Mutating a minibinder against a DUF5666 domain

The target was a DUF5666 domain-containing protein from Bacteria candidate phyla.

Target sequence: MTAGVALLLGMFVTADAASVRVRCEKRADRSKISVDGNDLAAGSYTATATSGASSVTAAAKNAVGDEVEFDFDSNANDVAAGATSIPASFIQGNAVTGSIINASGQTVASSTVGCRVKN

Starting minibinder: DEDEDEDEEDEEEFLSPEFLREAYDLNSANLKQALREGNLLGIRGFPQNIIGALASVREEEDPSERRKFAIAFILLLGIYTDATEEVAAEAQ

All structures and binding outcomes here are computer predictions, and none was measured.

The first candidate carried Q33E, and predicted binding was essentially unchanged. Gln33, in the binder's first helix, rested against the target's Asn62, and the similarly sized glutamate did the same, so the spot seemed to tolerate a negative charge. The starting design remained the template, the best design so far on which each candidate was built.

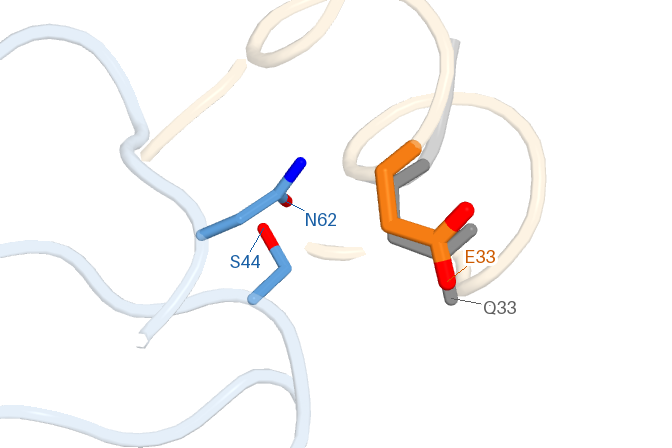
Q33E beside target Ser44 and Asn62, with the old side chain gray, the new one orange and target residues blue. Each close-up shows one of several predicted models, with close polar atoms joined by dashes; the discussion ignores those that don't recur across predictions.

G42F came out far behind in the prediction and was dropped. Gly42, in the binder's second helix, had formed a backbone-to-backbone hydrogen bond with the target's Ala60, whereas the mutant could not be placed reliably on the target. Glycine lets two main chains approach closely, and a phenyl ring probably left no room for that.

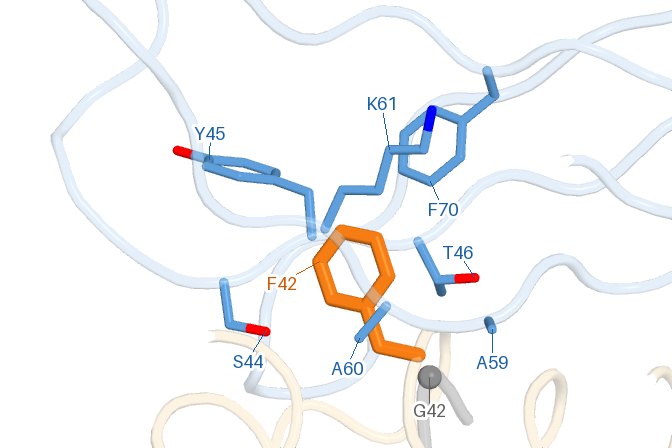
G42F laid onto the template's pose, near target Ala59, Ala60 and Lys61.

N30D/G42A/A53V/K68E ranked far lower, with no dependable binding mode. The binder's Asn30 had leaned on target Lys61 and hydrogen-bonded to Asn62, and aspartate lacks its side-chain hydrogen donor. Gly42 gained a methyl group, while binder Ala53 and Lys68 had only grazed target Val79 and Ala76. The changes at 30 and 42 were plausible culprits, though neither was isolated.

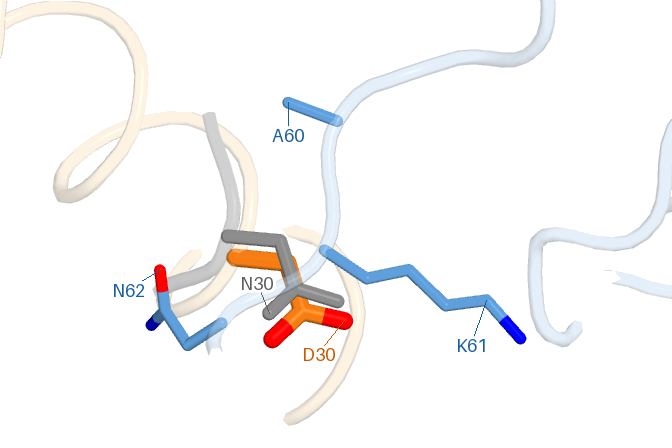
N30D laid onto the template's pose, near target Ala60, Lys61 and Asn62.

A29H/N39F/G42Y/L75W was predicted to destabilize the complex severely, leaving its arrangement uncertain. Asn39, in the loop after the binder's first helix, had hydrogen-bonded to target Ser44 and the Tyr45 backbone, which a phenylalanine side chain cannot do. Tyrosine put another ring at position 42. Binder Ala29 and Leu75 had made only marginal contact, with target Asn62 and Ala80.

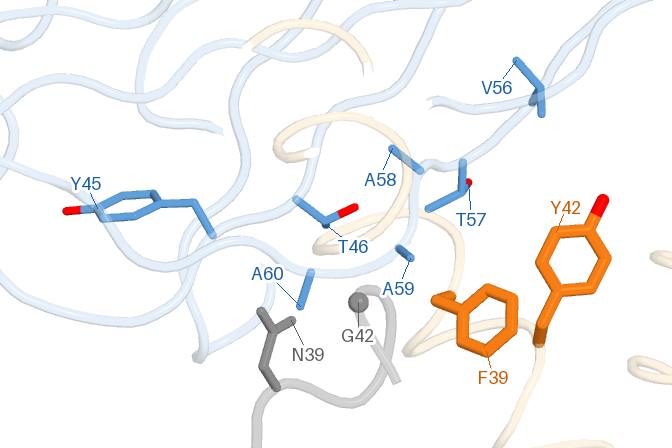
N39F and G42Y laid onto the template's pose, near target Tyr45, Thr46 and Ala60.

N39E alone gave a large predicted loss and no trustworthy complex. Besides its bonds to target Ser44 and Tyr45, the binder's asparagine had nestled against Ala103. Glutamate is longer, is charged and cannot normally donate a hydrogen bond, so being polar was apparently not enough here.

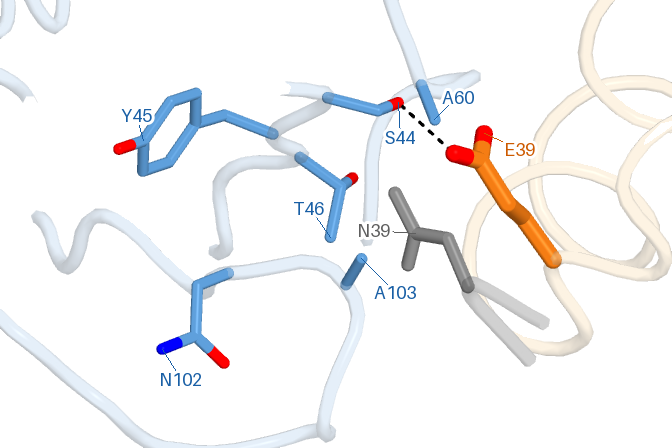
N39E near target Ser44, Tyr45 and Ala103.

With N27Q, predicted binding improved. Asn27, in the binder's first helix, had hydrogen-bonded to the backbone of target Ala80. Glutamine kept that bond and also reached Gly82, suggesting that one extra methylene added contact while preserving the useful amide. Elsewhere, binder Lys68 settled against target Ala76, and binder Phe46 lost touch with target Ala60. This candidate became the template.

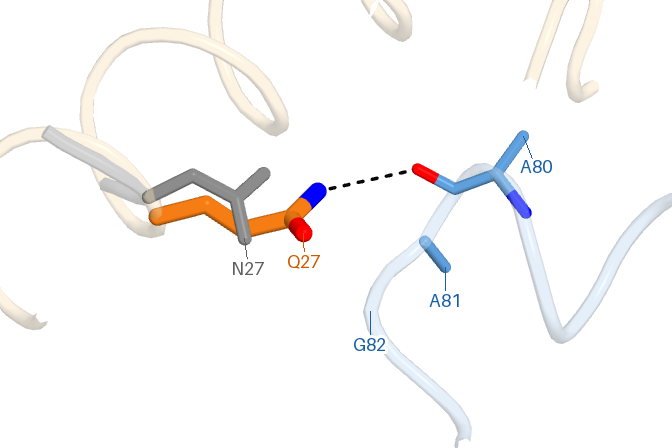
N27Q beside target Ala80, Ala81 and Gly82.

E4Q/F14L/L40A/A72W fell far behind in the prediction and found no convincing fit. Ala72, in the binder's third helix, had sat against target Val79 and Ala80, where tryptophan may have been too bulky. However, the mutations also removed the charge behind binder Glu4's salt bridge to target Arg116, replaced Phe14 where it met target Asn77, and shortened Leu40, which had brushed target Ala103.

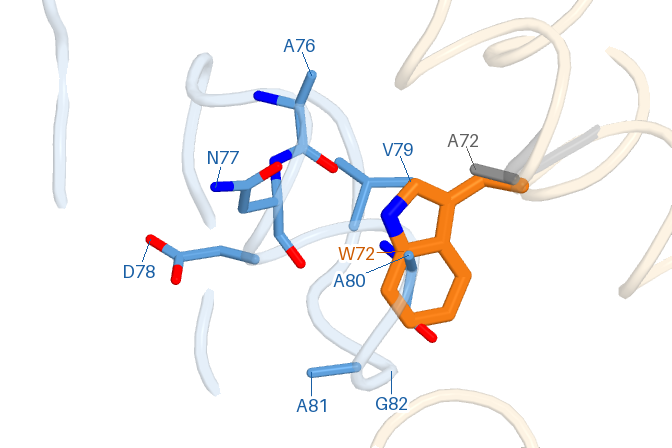
A72W laid onto the template's pose, near target Ala76, Val79 and Ala80.

E4Q/A34I/N39A/S56Q also ranked much lower, without a clear docking position. Alanine could not make the side-chain hydrogen bonds of binder Asn39, a likely cost. Glu4 again lost its charge, Ser56 had been hydrogen-bonded to target Ser85, and Ala34 had lain lightly against target Ser44 and Ala60, so the blame could not be assigned.

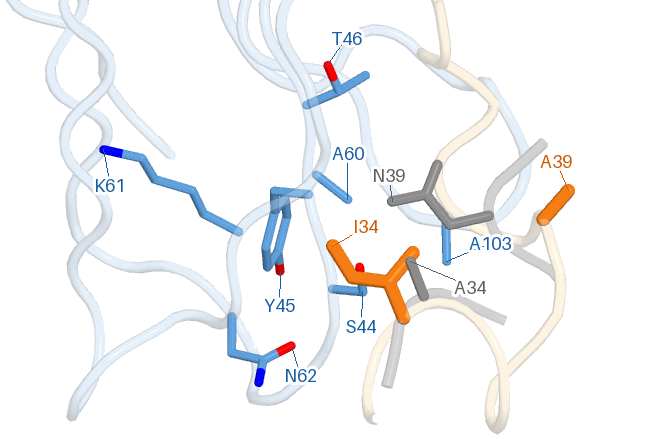
N39A and A34I laid onto the template's pose, near target Ser44, Tyr45 and Ala60.

D10E/G52A came out ahead in the prediction and became the template. The contacts did not explain why. Asp10, in the binder's acidic opening stretch, had hydrogen-bonded to target Asn75, while glutamate found no lasting partner. Binder position 52 skimmed target Ser85 both before and after. Alanine may have steadied the second helix, as it often does in place of glycine, but the two mutations were not separated.

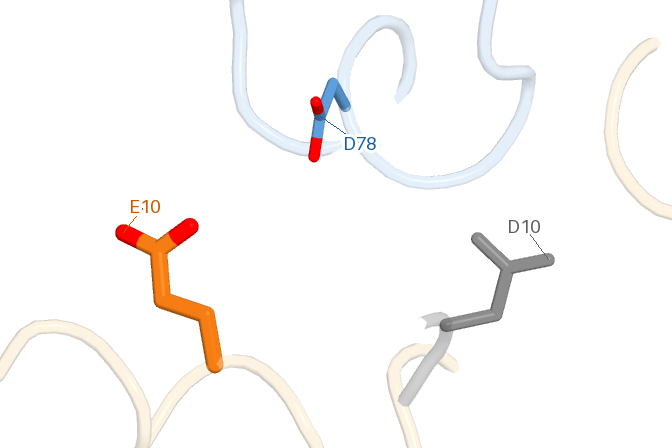
D10E near target Asp78, with the old binder laid onto the new pose.

A72V made no real difference to the prediction and was not kept. Like alanine, valine lay against the target's Val79 and Ala80. This nonpolar patch seemed to accept a modestly larger side chain without rewarding it.

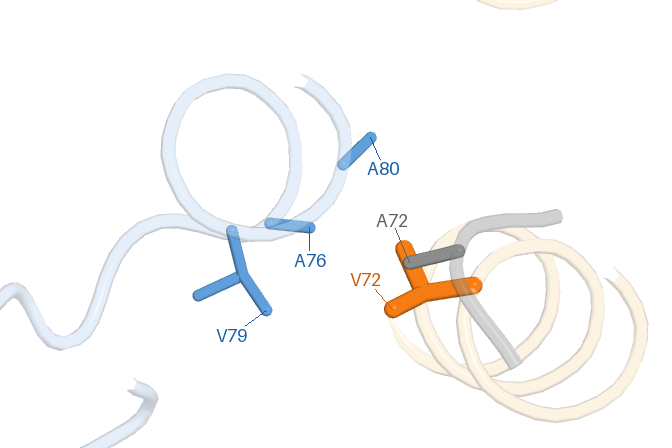
A72V beside target Ala76, Val79 and Ala80.

F19N/G42D/K68R/A72L was predicted to destabilize the complex greatly, and no reliable structure emerged. Aspartate brought bulk and charge to the binder's close approach to target Ala60, and leucine enlarged position 72 further. Binder Phe19 had covered target Ala81, and Lys68 had lain along target Ala76 and Asn77. Any of these changes could have contributed.

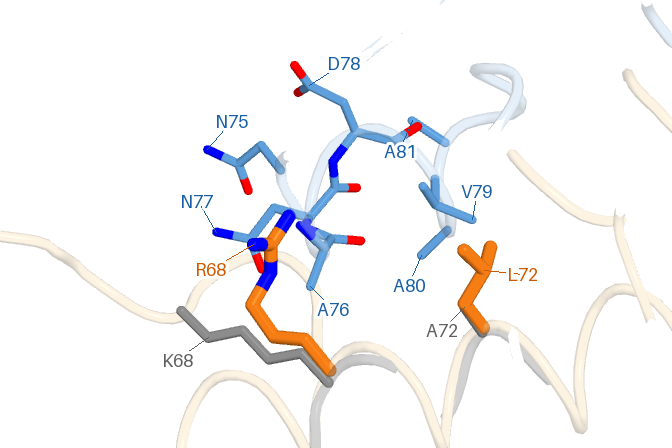
K68R and A72L laid onto the template's pose, near target Ala76, Asn77 and Ala80.

For F14T/G42F/Q48K/A52S, predicted binding was sharply reduced and the binder's placement was unresolved. G42F had already produced such a loss by itself, making it the simplest explanation. The effects of replacing binder Phe14, against target Asn77, and Gln48 and Ala52, which just reached target Thr57 and Ser85, could not be read.

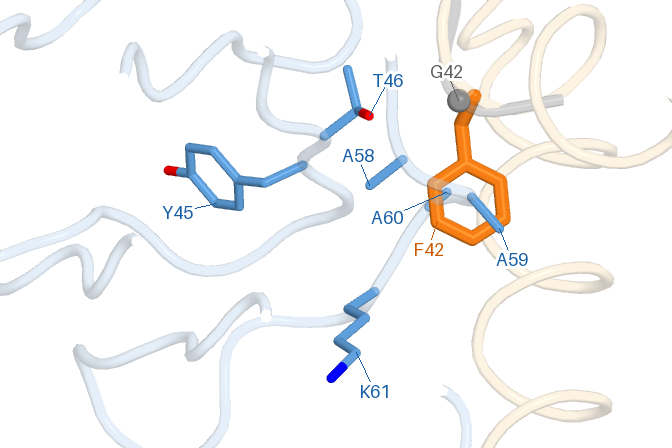
G42F laid onto the template's pose, near target Ala58, Ala59 and Ala60.

N30G/N39E brought another large predicted loss, again without a credible complex. Glycine removed the binder side chain that had met target Lys61 and Asn62. Since N39E had been enough on the starting design, the result said little about position 30.

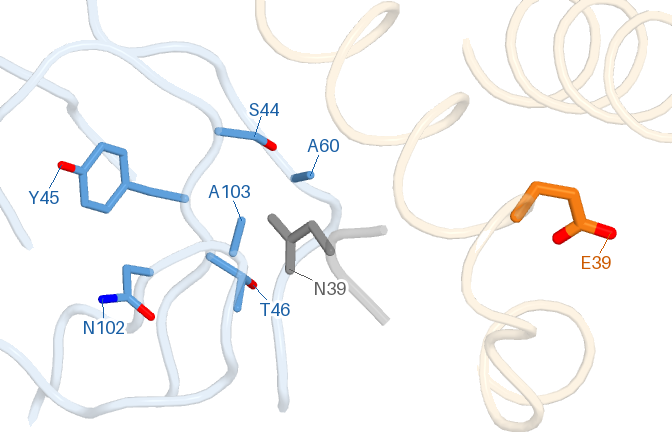
N39E laid onto the template's pose, near target Ser44, Tyr45 and Ala103.

A53V ranked higher and was carried forward. In this template, Ala53 in the binder's second helix had no persistent target contact, while valine lightly touched target Val79 and Ser85. Its extra methyl groups may have filled a small gap, although the contacts were faint. The same mutation had appeared in an earlier group that ranked far lower, a reminder that a group's result does not describe each member.

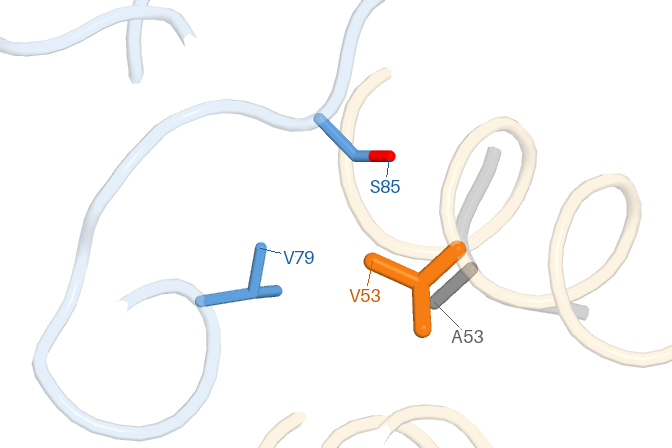
A53V near target Val79 and Ser85.

F14L/A34E/L41A/F69W gave a predicted gain and became the template. In the binder's third helix, Phe69 had contacted target Asn75 and Ala76, and the broader tryptophan ring added Ser74 and Val79. In the first helix, Ala34 had hardly reached the target, but glutamate hydrogen-bonded to Ser44 and the Asn62 backbone and lay against Ala60 and Lys61. Binder Ala41 gave up leucine's contact with target Ile101, and position 14 had no stable contact before or after.

Other binder residues shifted too. Asn30 lost its hydrogen bonds to target Asn62, Glu37 traded the Ser44 backbone for Asn62, and Glu13 and Leu15 picked up target Asn77. Glu34 and Trp69 looked like the likeliest contributors, but neither was tested alone.

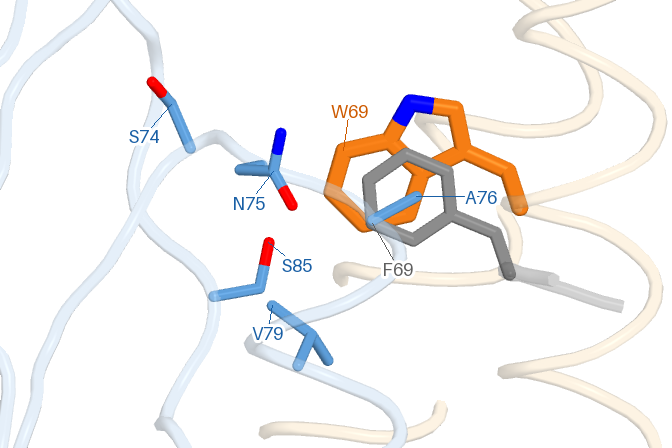
F69W beside target Ser74, Asn75, Ala76 and Val79.

A72F came out far behind in the prediction and was discarded. Binder Ala72 had sat against target Ala80, and with phenylalanine no well-defined complex was found. Together with the results for valine, leucine and tryptophan, this suggested a space that only small side chains fit.

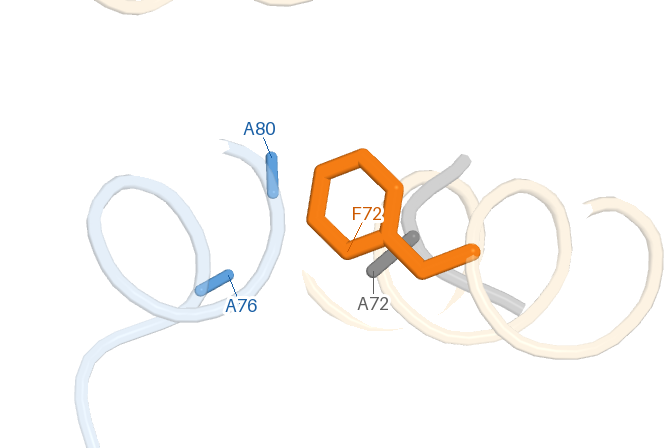
A72F near target Ala76 and Ala80.

The best design overall was therefore the template carrying D10E/F14L/N27Q/A34E/L41A/G52A/A53V/F69W. It ranked far higher than the starting design, and its interface was predicted with confidence.

Final minibinder: DEDEDEDEEEEEELLSPEFLREAYDLQSANLKQELREGNLAGIRGFPQNIIAVLASVREEEDPSERRKWAIAFILLLGIYTDATEEVAAEAQ

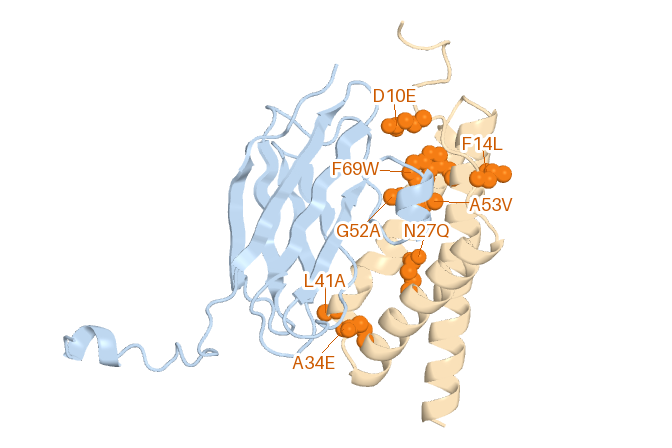
The final complex, with the target pale blue, the binder pale orange and side chains that differ from the start as orange spheres.

Around the target's Ser44 and Ala60 to Asn62, the predictions favor a close fit held by hydrogen bonds. The binder should keep Gly42 against the Ala60 backbone and Asn39 beside Ser44, since every candidate that replaced either ranked far lower, including the single mutations G42F and N39E. Polar side chains suit binder positions 33, 34 and 37, although the evidence for Glu34 came from a group of mutations.

Along the target's Ser74 to Ser85, the predictions favor carefully matched sizes. Binder Gln27 supplies an amide with enough reach for Ala80 and Gly82, Asn49 hydrogen-bonds to the Ser85 backbone, and position 53 does better with valine than alanine. A broad aromatic ring appears to fit at 69, while 72 should stay as small as alanine or valine. The main things to avoid are any side chain at 42, loss of the asparagine at 39, and bulk at 72.